Nanobody design against a TfoX N-terminal domain-containing protein

The target was a TfoX N-terminal domain-containing protein from the Terrabacteria group, possibly a single domain of it. The site lay mostly on its strands and neighbouring loops.

Target sequence: MELQALRQHLEEAAEQAAPGVPLSFRAMFGGLAAYAYGQVFASLSDVGLALKLPAQAQAALLEEAGAKRLQYDPGSPPSKQYVVVPEGFLARPEALAPWVKASLEHVAGLPPKARRR

Starting nanobody: QVQLVESGGGLVQAGGSLRLSCAASESISSFKAMGWFRQAPGPEREFVATIRLSTGSTYYRNSVKGRFTISRDNAKNTVYLQMNNMKPEDTAVYYCAADSNKSGDVNPDDIYWGQGTQVTVSS

Numbering is sequential along each chain and follows no antibody scheme. All structures and binding effects were computed rather than measured, and may be mistaken.

At the start, binder A33, F37, T50, A97, D99 and I111 surrounded the target's F29. In CDR3, V106 and P108 lay against target V40, and binder D109 formed a salt bridge with target R26. Each candidate was made from the baseline, the best design up to that point.

The first candidate carried D99R, at a CDR3 aspartate that rested against target F29. Predicted binding was reduced, and no reliable pose emerged. A longer side chain of opposite charge may have fitted poorly beside the ring.

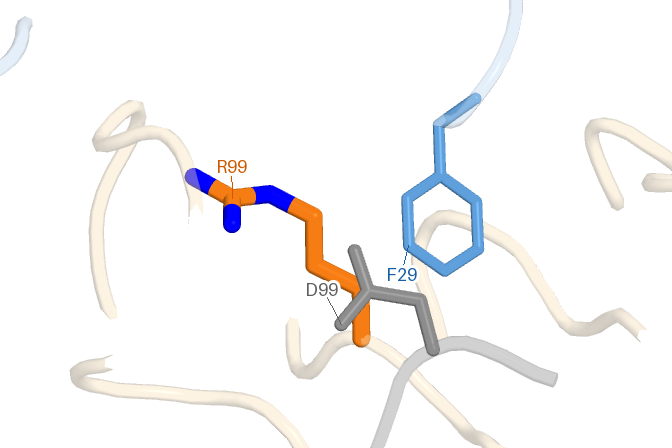
D99R is shown near target F29, with the old side chain gray, the new one orange and the target blue. These views use one predicted model apiece and draw its polar contacts as dashes; the description keeps to bonds found in a majority of the models.

A33R+I111Y changed a CDR1 alanine touching target F29 and a CDR3 isoleucine touching target M28 and F29, with a backbone hydrogen bond to target R116. Predicted binding was greatly improved, and this became the baseline. In a shifted pose, both residues kept their nonpolar contacts, while binder R33 hydrogen-bonded to target S76 and binder Y111 to the backbone of target F29. Binder F47 also reached target F29 and G31, and binder S57 bonded to target D73, though binder D105 left target S79 and Q81. A fuller enclosure of F29 probably helped, but the pair did not separate the two contributions.

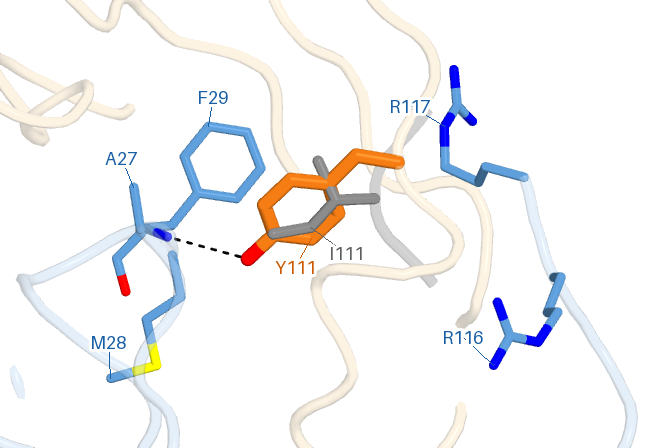
I111Y is shown with target A27, M28, F29, R116 and R117.

R52L replaced a CDR2 arginine that now lay against target P77. Predicted binding was essentially unchanged, so the baseline stayed. The leucine touched target D73 instead, suggesting that this position did not need a positive charge.

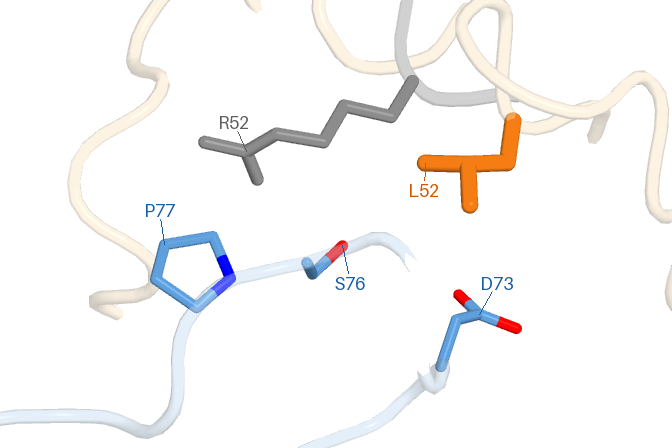
R52L is shown with target D73, S76 and P77.

Y111R exchanged the tyrosine that covered target M28 and F29 and bonded to the latter's backbone. This greatly reduced predicted binding, and the complex could not be modelled with confidence. Arginine can donate hydrogen bonds, but its charged, flexible side chain was probably a poor substitute for a ring on this nonpolar patch.

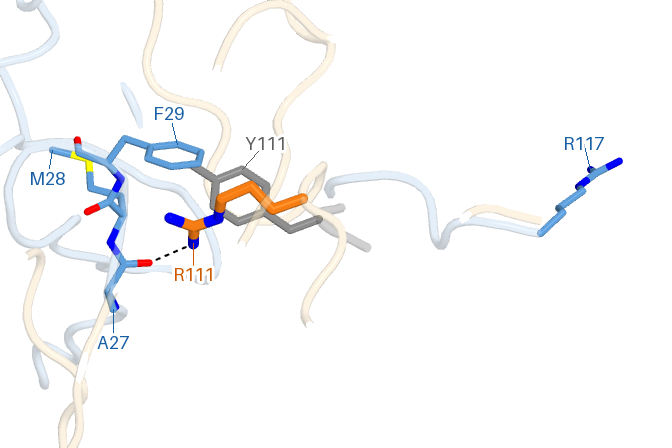
Y111R is shown with target A27, M28, F29 and R117.

S57Y+Y111V altered the same tyrosine along with a CDR2 serine that bonded to target D73 and touched target G75. Predicted binding was sharply reduced, with no dependable pose. Valine lacks tyrosine's reach and hydroxyl, and a ring at binder position 57 may have crowded the target loop. Either could have been responsible.

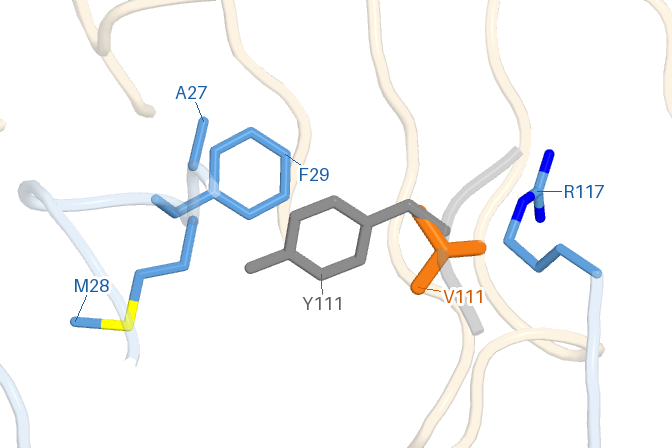
Y111V is overlaid on the earlier design's pose, near target A27, M28, F29 and R117.

In Y59G+D109Y, the original CDR2 tyrosine touched target G30, V47 and Y72, while the CDR3 aspartate paired with target R26 and hydrogen-bonded to target Y35. The candidate had reduced predicted binding. Binder G59 made no lasting contact, and binder Y109 lay against target R26 and Y35 without the polar bonds. Those losses apparently outweighed a new salt bridge from binder R52 to target D73.

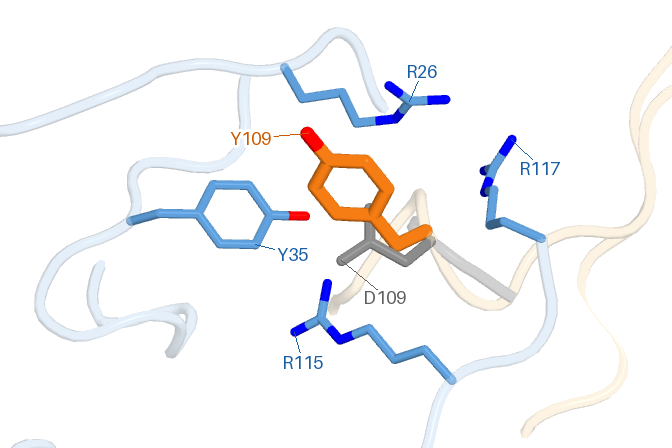
D109Y is shown with target R26, Y35, R115 and R117.

S57L+A97V enlarged the serine beside target D73 and G75 and a CDR3 alanine against target F29. Predicted binding was greatly reduced. Both new residues kept those neighbours, but leucine could not hydrogen-bond to the aspartate. A nonpolar group against that charge, or crowding around F29, might explain the result.

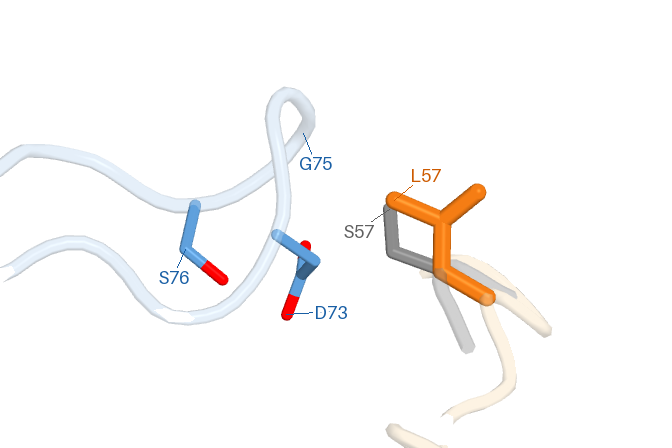
S57L is shown with target D73, G75 and S76.

P108K+Y112K put lysines into CDR3, where the proline sat on target M28, A33 and Y35 and the tyrosine had no stable contact. A large reduction in predicted binding followed. Binder K108 touched only target A27, and binder K112 found no partner. Losing proline's compact, rigid ring may have mattered, as may adding positive charge near target R26.

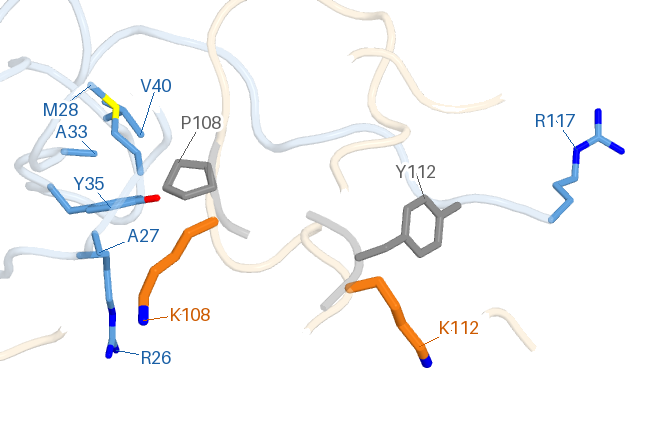
P108K+Y112K is shown with target residues including R26, A27, M28, A33 and Y35.

P108I+Y112S gave the same proline and noncontacting tyrosine uncharged replacements. Predicted binding was again greatly reduced. Binder I108 reached target R26, M28 and Y35, but binder D105 lost its salt bridges to target K52 and K113. Since nonpolar contact survived here, proline may have been valuable for shaping the loop, although both candidates also removed binder Y112.

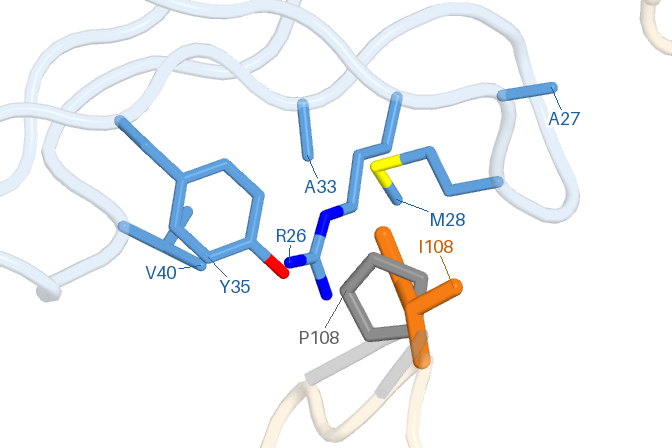
P108I is shown with target R26, A27, M28, A33, Y35 and V40.

G35N+D110S changed a CDR1 glycine that grazed target F29 and a CDR3 aspartate that grazed target R115. The pair strongly reduced predicted binding. Binder N35 remained at the edge of the ring and binder S110 had no persistent contact, while binder F37 and A97 lost their hold on target F29. The added side chain may have disturbed the pocket around it.

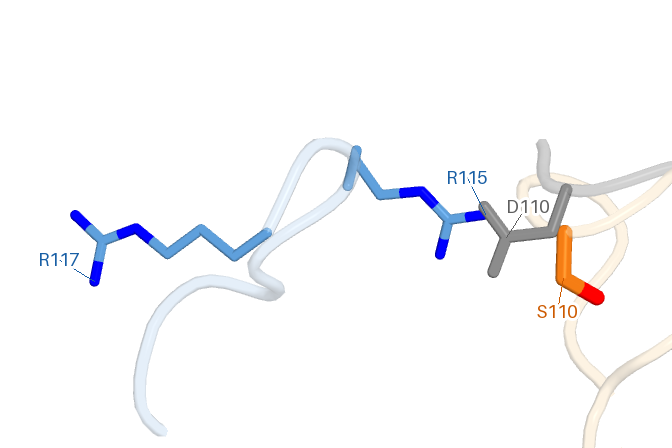
D110S is shown with target R115 and R117.

T55S+Y111I trimmed a CDR2 threonine in slight contact with target G75 and returned the tyrosine on target M28 and F29 to isoleucine. Predicted binding was much reduced. Binder S55 made no steady contact, and binder I111 kept the nonpolar contacts without the bond to the target backbone. With binder R33 still present, this suggested that the tyrosine had contributed to the earlier gain, though T55S was not tested alone.

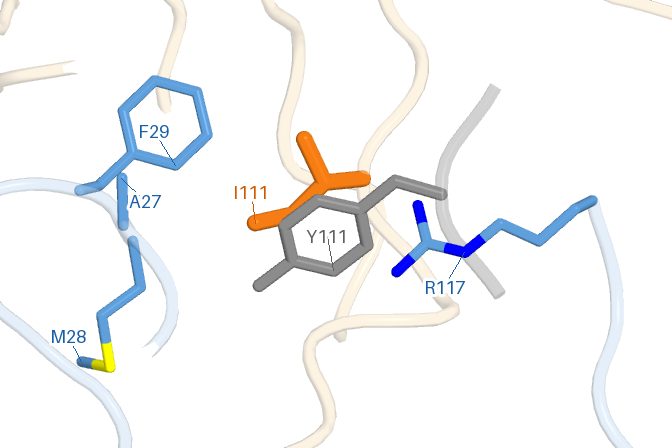
Y111I is shown with target A27, M28, F29 and R117.

D110T+Y111L replaced the aspartate near target R115 and the tyrosine over target M28 and F29. Predicted binding was greatly reduced, and no trustworthy pose was found. Like the valine and isoleucine candidates, this one hinted that hydrophobicity alone was insufficient at binder position 111, though each carried a second replacement.

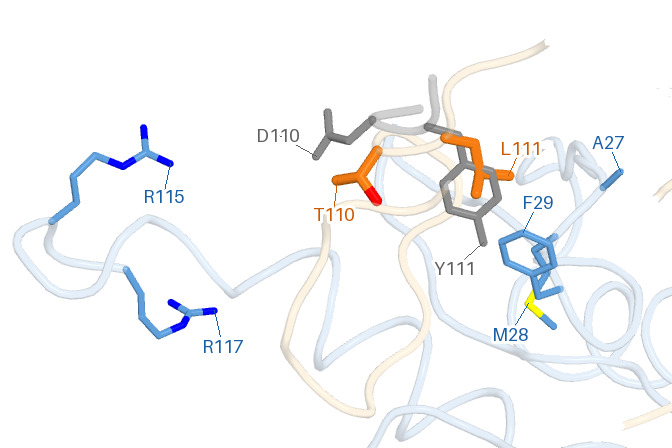
D110T+Y111L is shown with target A27, M28, F29, R115 and R117.

G35A added just a methyl group to the glycine at the edge of target F29. On its own, it greatly reduced predicted binding and left the pose uncertain. The position may have had no room for a side chain, or may have needed glycine's backbone flexibility.

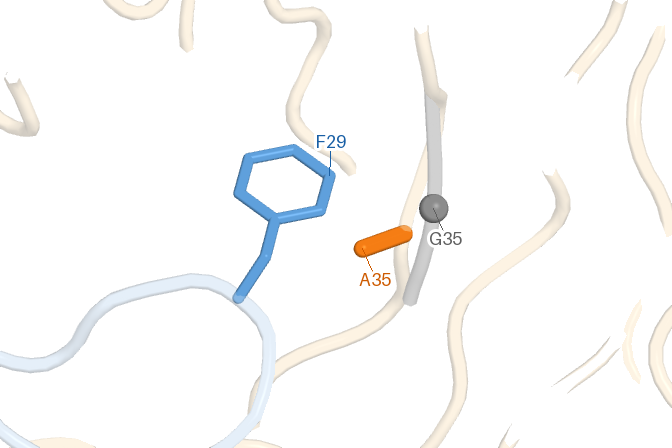
G35A is shown with target F29.

R52Y+D105S removed the CDR2 arginine against target P77 and the CDR3 aspartate that formed salt bridges with target K52 and K113. Predicted binding was improved, and both replacements entered the baseline. Binder Y52 lay against target D73, while binder S105 only brushed target M28. Elsewhere, binder K32 bonded to target S76, binder S103 bonded to the backbone of target P77, and binder V106 reached target S43, although binder S57 lost its bond to target D73. The gain may have come from this wider resettling of the loops, and neither replacement could be credited alone.

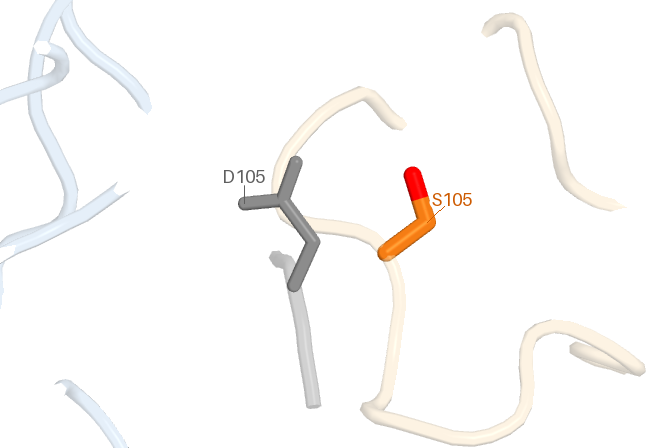
D105S is shown with the earlier binder overlaid on the candidate's pose and no target residue close enough to draw.

V106L+P108A changed a CDR3 valine nestled among target A33, V40, S43, Y72 and Y82, and the proline now resting on target R26. Predicted binding was markedly reduced, by a large margin. Binder L106 retained only target Y82, and binder A108 merely skimmed target R26, A27 and Y35. Leucine may have been too long for valine's niche, or the loop may have lost its shape without proline.

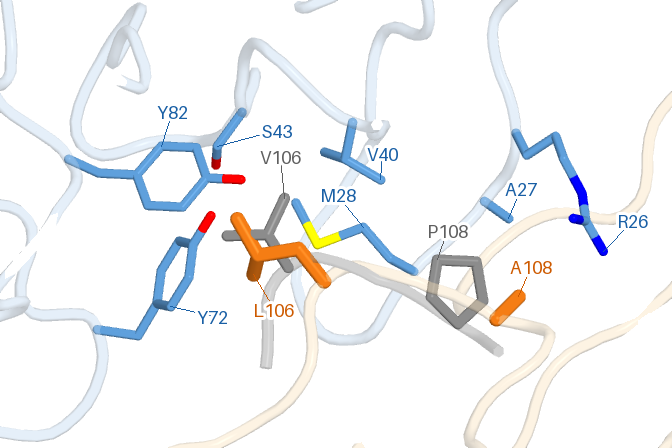
V106L+P108A is shown with target residues including R26, V40, S43, Y72 and Y82.

K102S+P108D replaced a CDR3 lysine lying along target P77 and the proline against target R26. The result was greatly reduced predicted binding. Binder D108 gained a salt bridge to target R26 and a hydrogen bond to target Y35, while binder S102 scarcely reached target P77. The new polar bonds apparently could not make up for losing proline's rigidity, lysine's contact, or both.

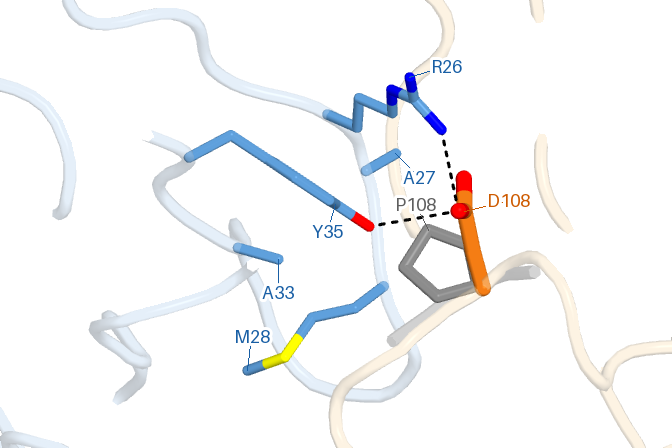
P108D is shown with target R26, A27, M28, A33 and Y35.

Y59R changed a CDR2 tyrosine that by now only lightly touched target D46, Y72 and D73. Predicted binding was reduced. The arginine formed a salt bridge with target D46 and bonded to the backbone of target Y72, but binder K32 and S103 lost their bonds to target S76 and P77. As the earlier glycine candidate also suggested, tyrosine may have helped seat the binder.

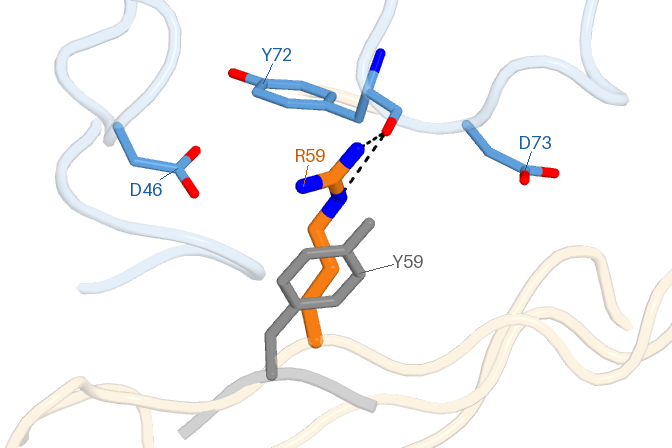
Y59R is shown with target D46, Y72 and D73.

G35I+S103Y enlarged the glycine near target F29 and the CDR3 serine bonded to the backbone of target P77. Predicted binding was severely reduced, and the binder could not be placed reliably. Given the G35A result, isoleucine was a plausible cause, while the tyrosine's effect remained unknown.

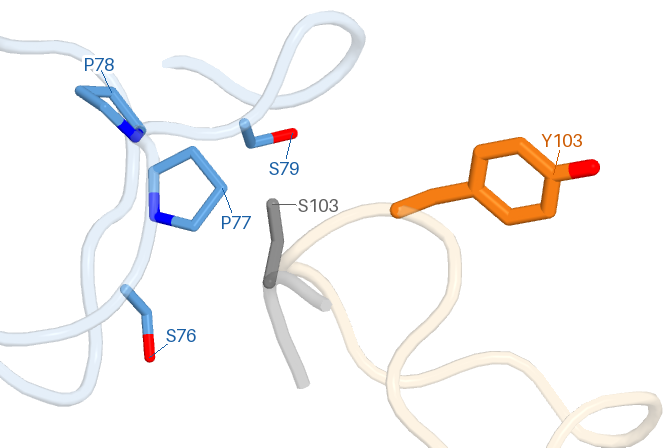
S103Y is overlaid on the earlier design's pose, near target S76, P77, P78 and S79.

K32L replaced the CDR1 lysine that hydrogen-bonded to target S76. This improved predicted binding and was taken into the baseline. The leucine only grazed that serine, but binder T55 and S57 gained hydrogen bonds to target D73. Leucine's own contacts did not explain the gain, which may have come indirectly from better seating of CDR2.

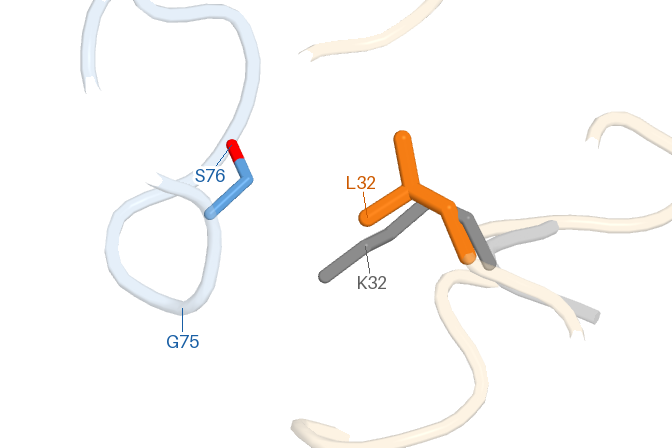
K32L is shown with target G75 and S76.

The best design overall was K32L+A33R+R52Y+D105S+I111Y. Its predicted binding was greatly improved over the start, and its interface was modelled with confidence.

Final nanobody: QVQLVESGGGLVQAGGSLRLSCAASESISSFLRMGWFRQAPGPEREFVATIYLSTGSTYYRNSVKGRFTISRDNAKNTVYLQMNNMKPEDTAVYYCAADSNKSGSVNPDDYYWGQGTQVTVSS

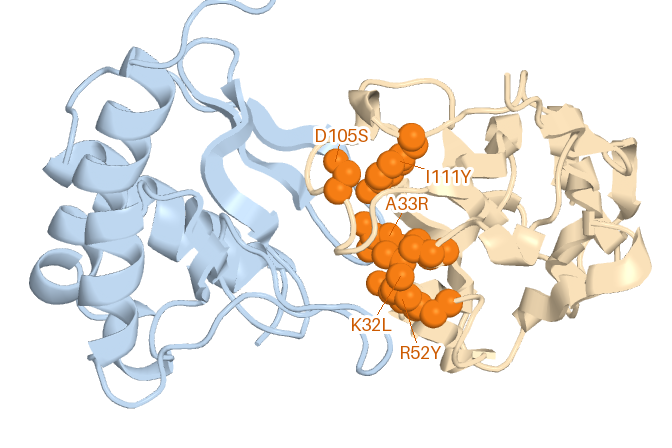
The whole final complex is shown with the target pale blue, the binder pale orange and the side chains that differ from the start as orange spheres.

The predictions favored, above all, a close fit around target F29, supplied by binder R33, F37, F47, T50, A97, D99 and Y111. Binder position 111 did best with tyrosine, which combined a ring against target M28 and F29 with a hydrogen bond to the target backbone. Binder position 35 did best as glycine, with even alanine disfavored.

Along the target's strands, the predictions favored compact binder V106 against target V40 and Y82, binder N107 bonding to target Y35, and rigid P108 and acidic D109 of the binder beside target R26. The evidence for binder positions 106, 108 and 109 came only from paired replacements. Target D73 was met by the hydroxyls of binder T55, S57 and Y59 and the ring of binder Y52, while binder K102 and S103 held target P77. Leucine was preferred to lysine at binder position 32.

The binder changes to avoid, on these predictions, were arginine at 59, 99 or 111 and a side chain at 35, and probably also an aliphatic residue at 111, bulk at 57 and loss of the proline at 108. A new salt bridge did not by itself improve predicted binding when neighbouring contacts were given up.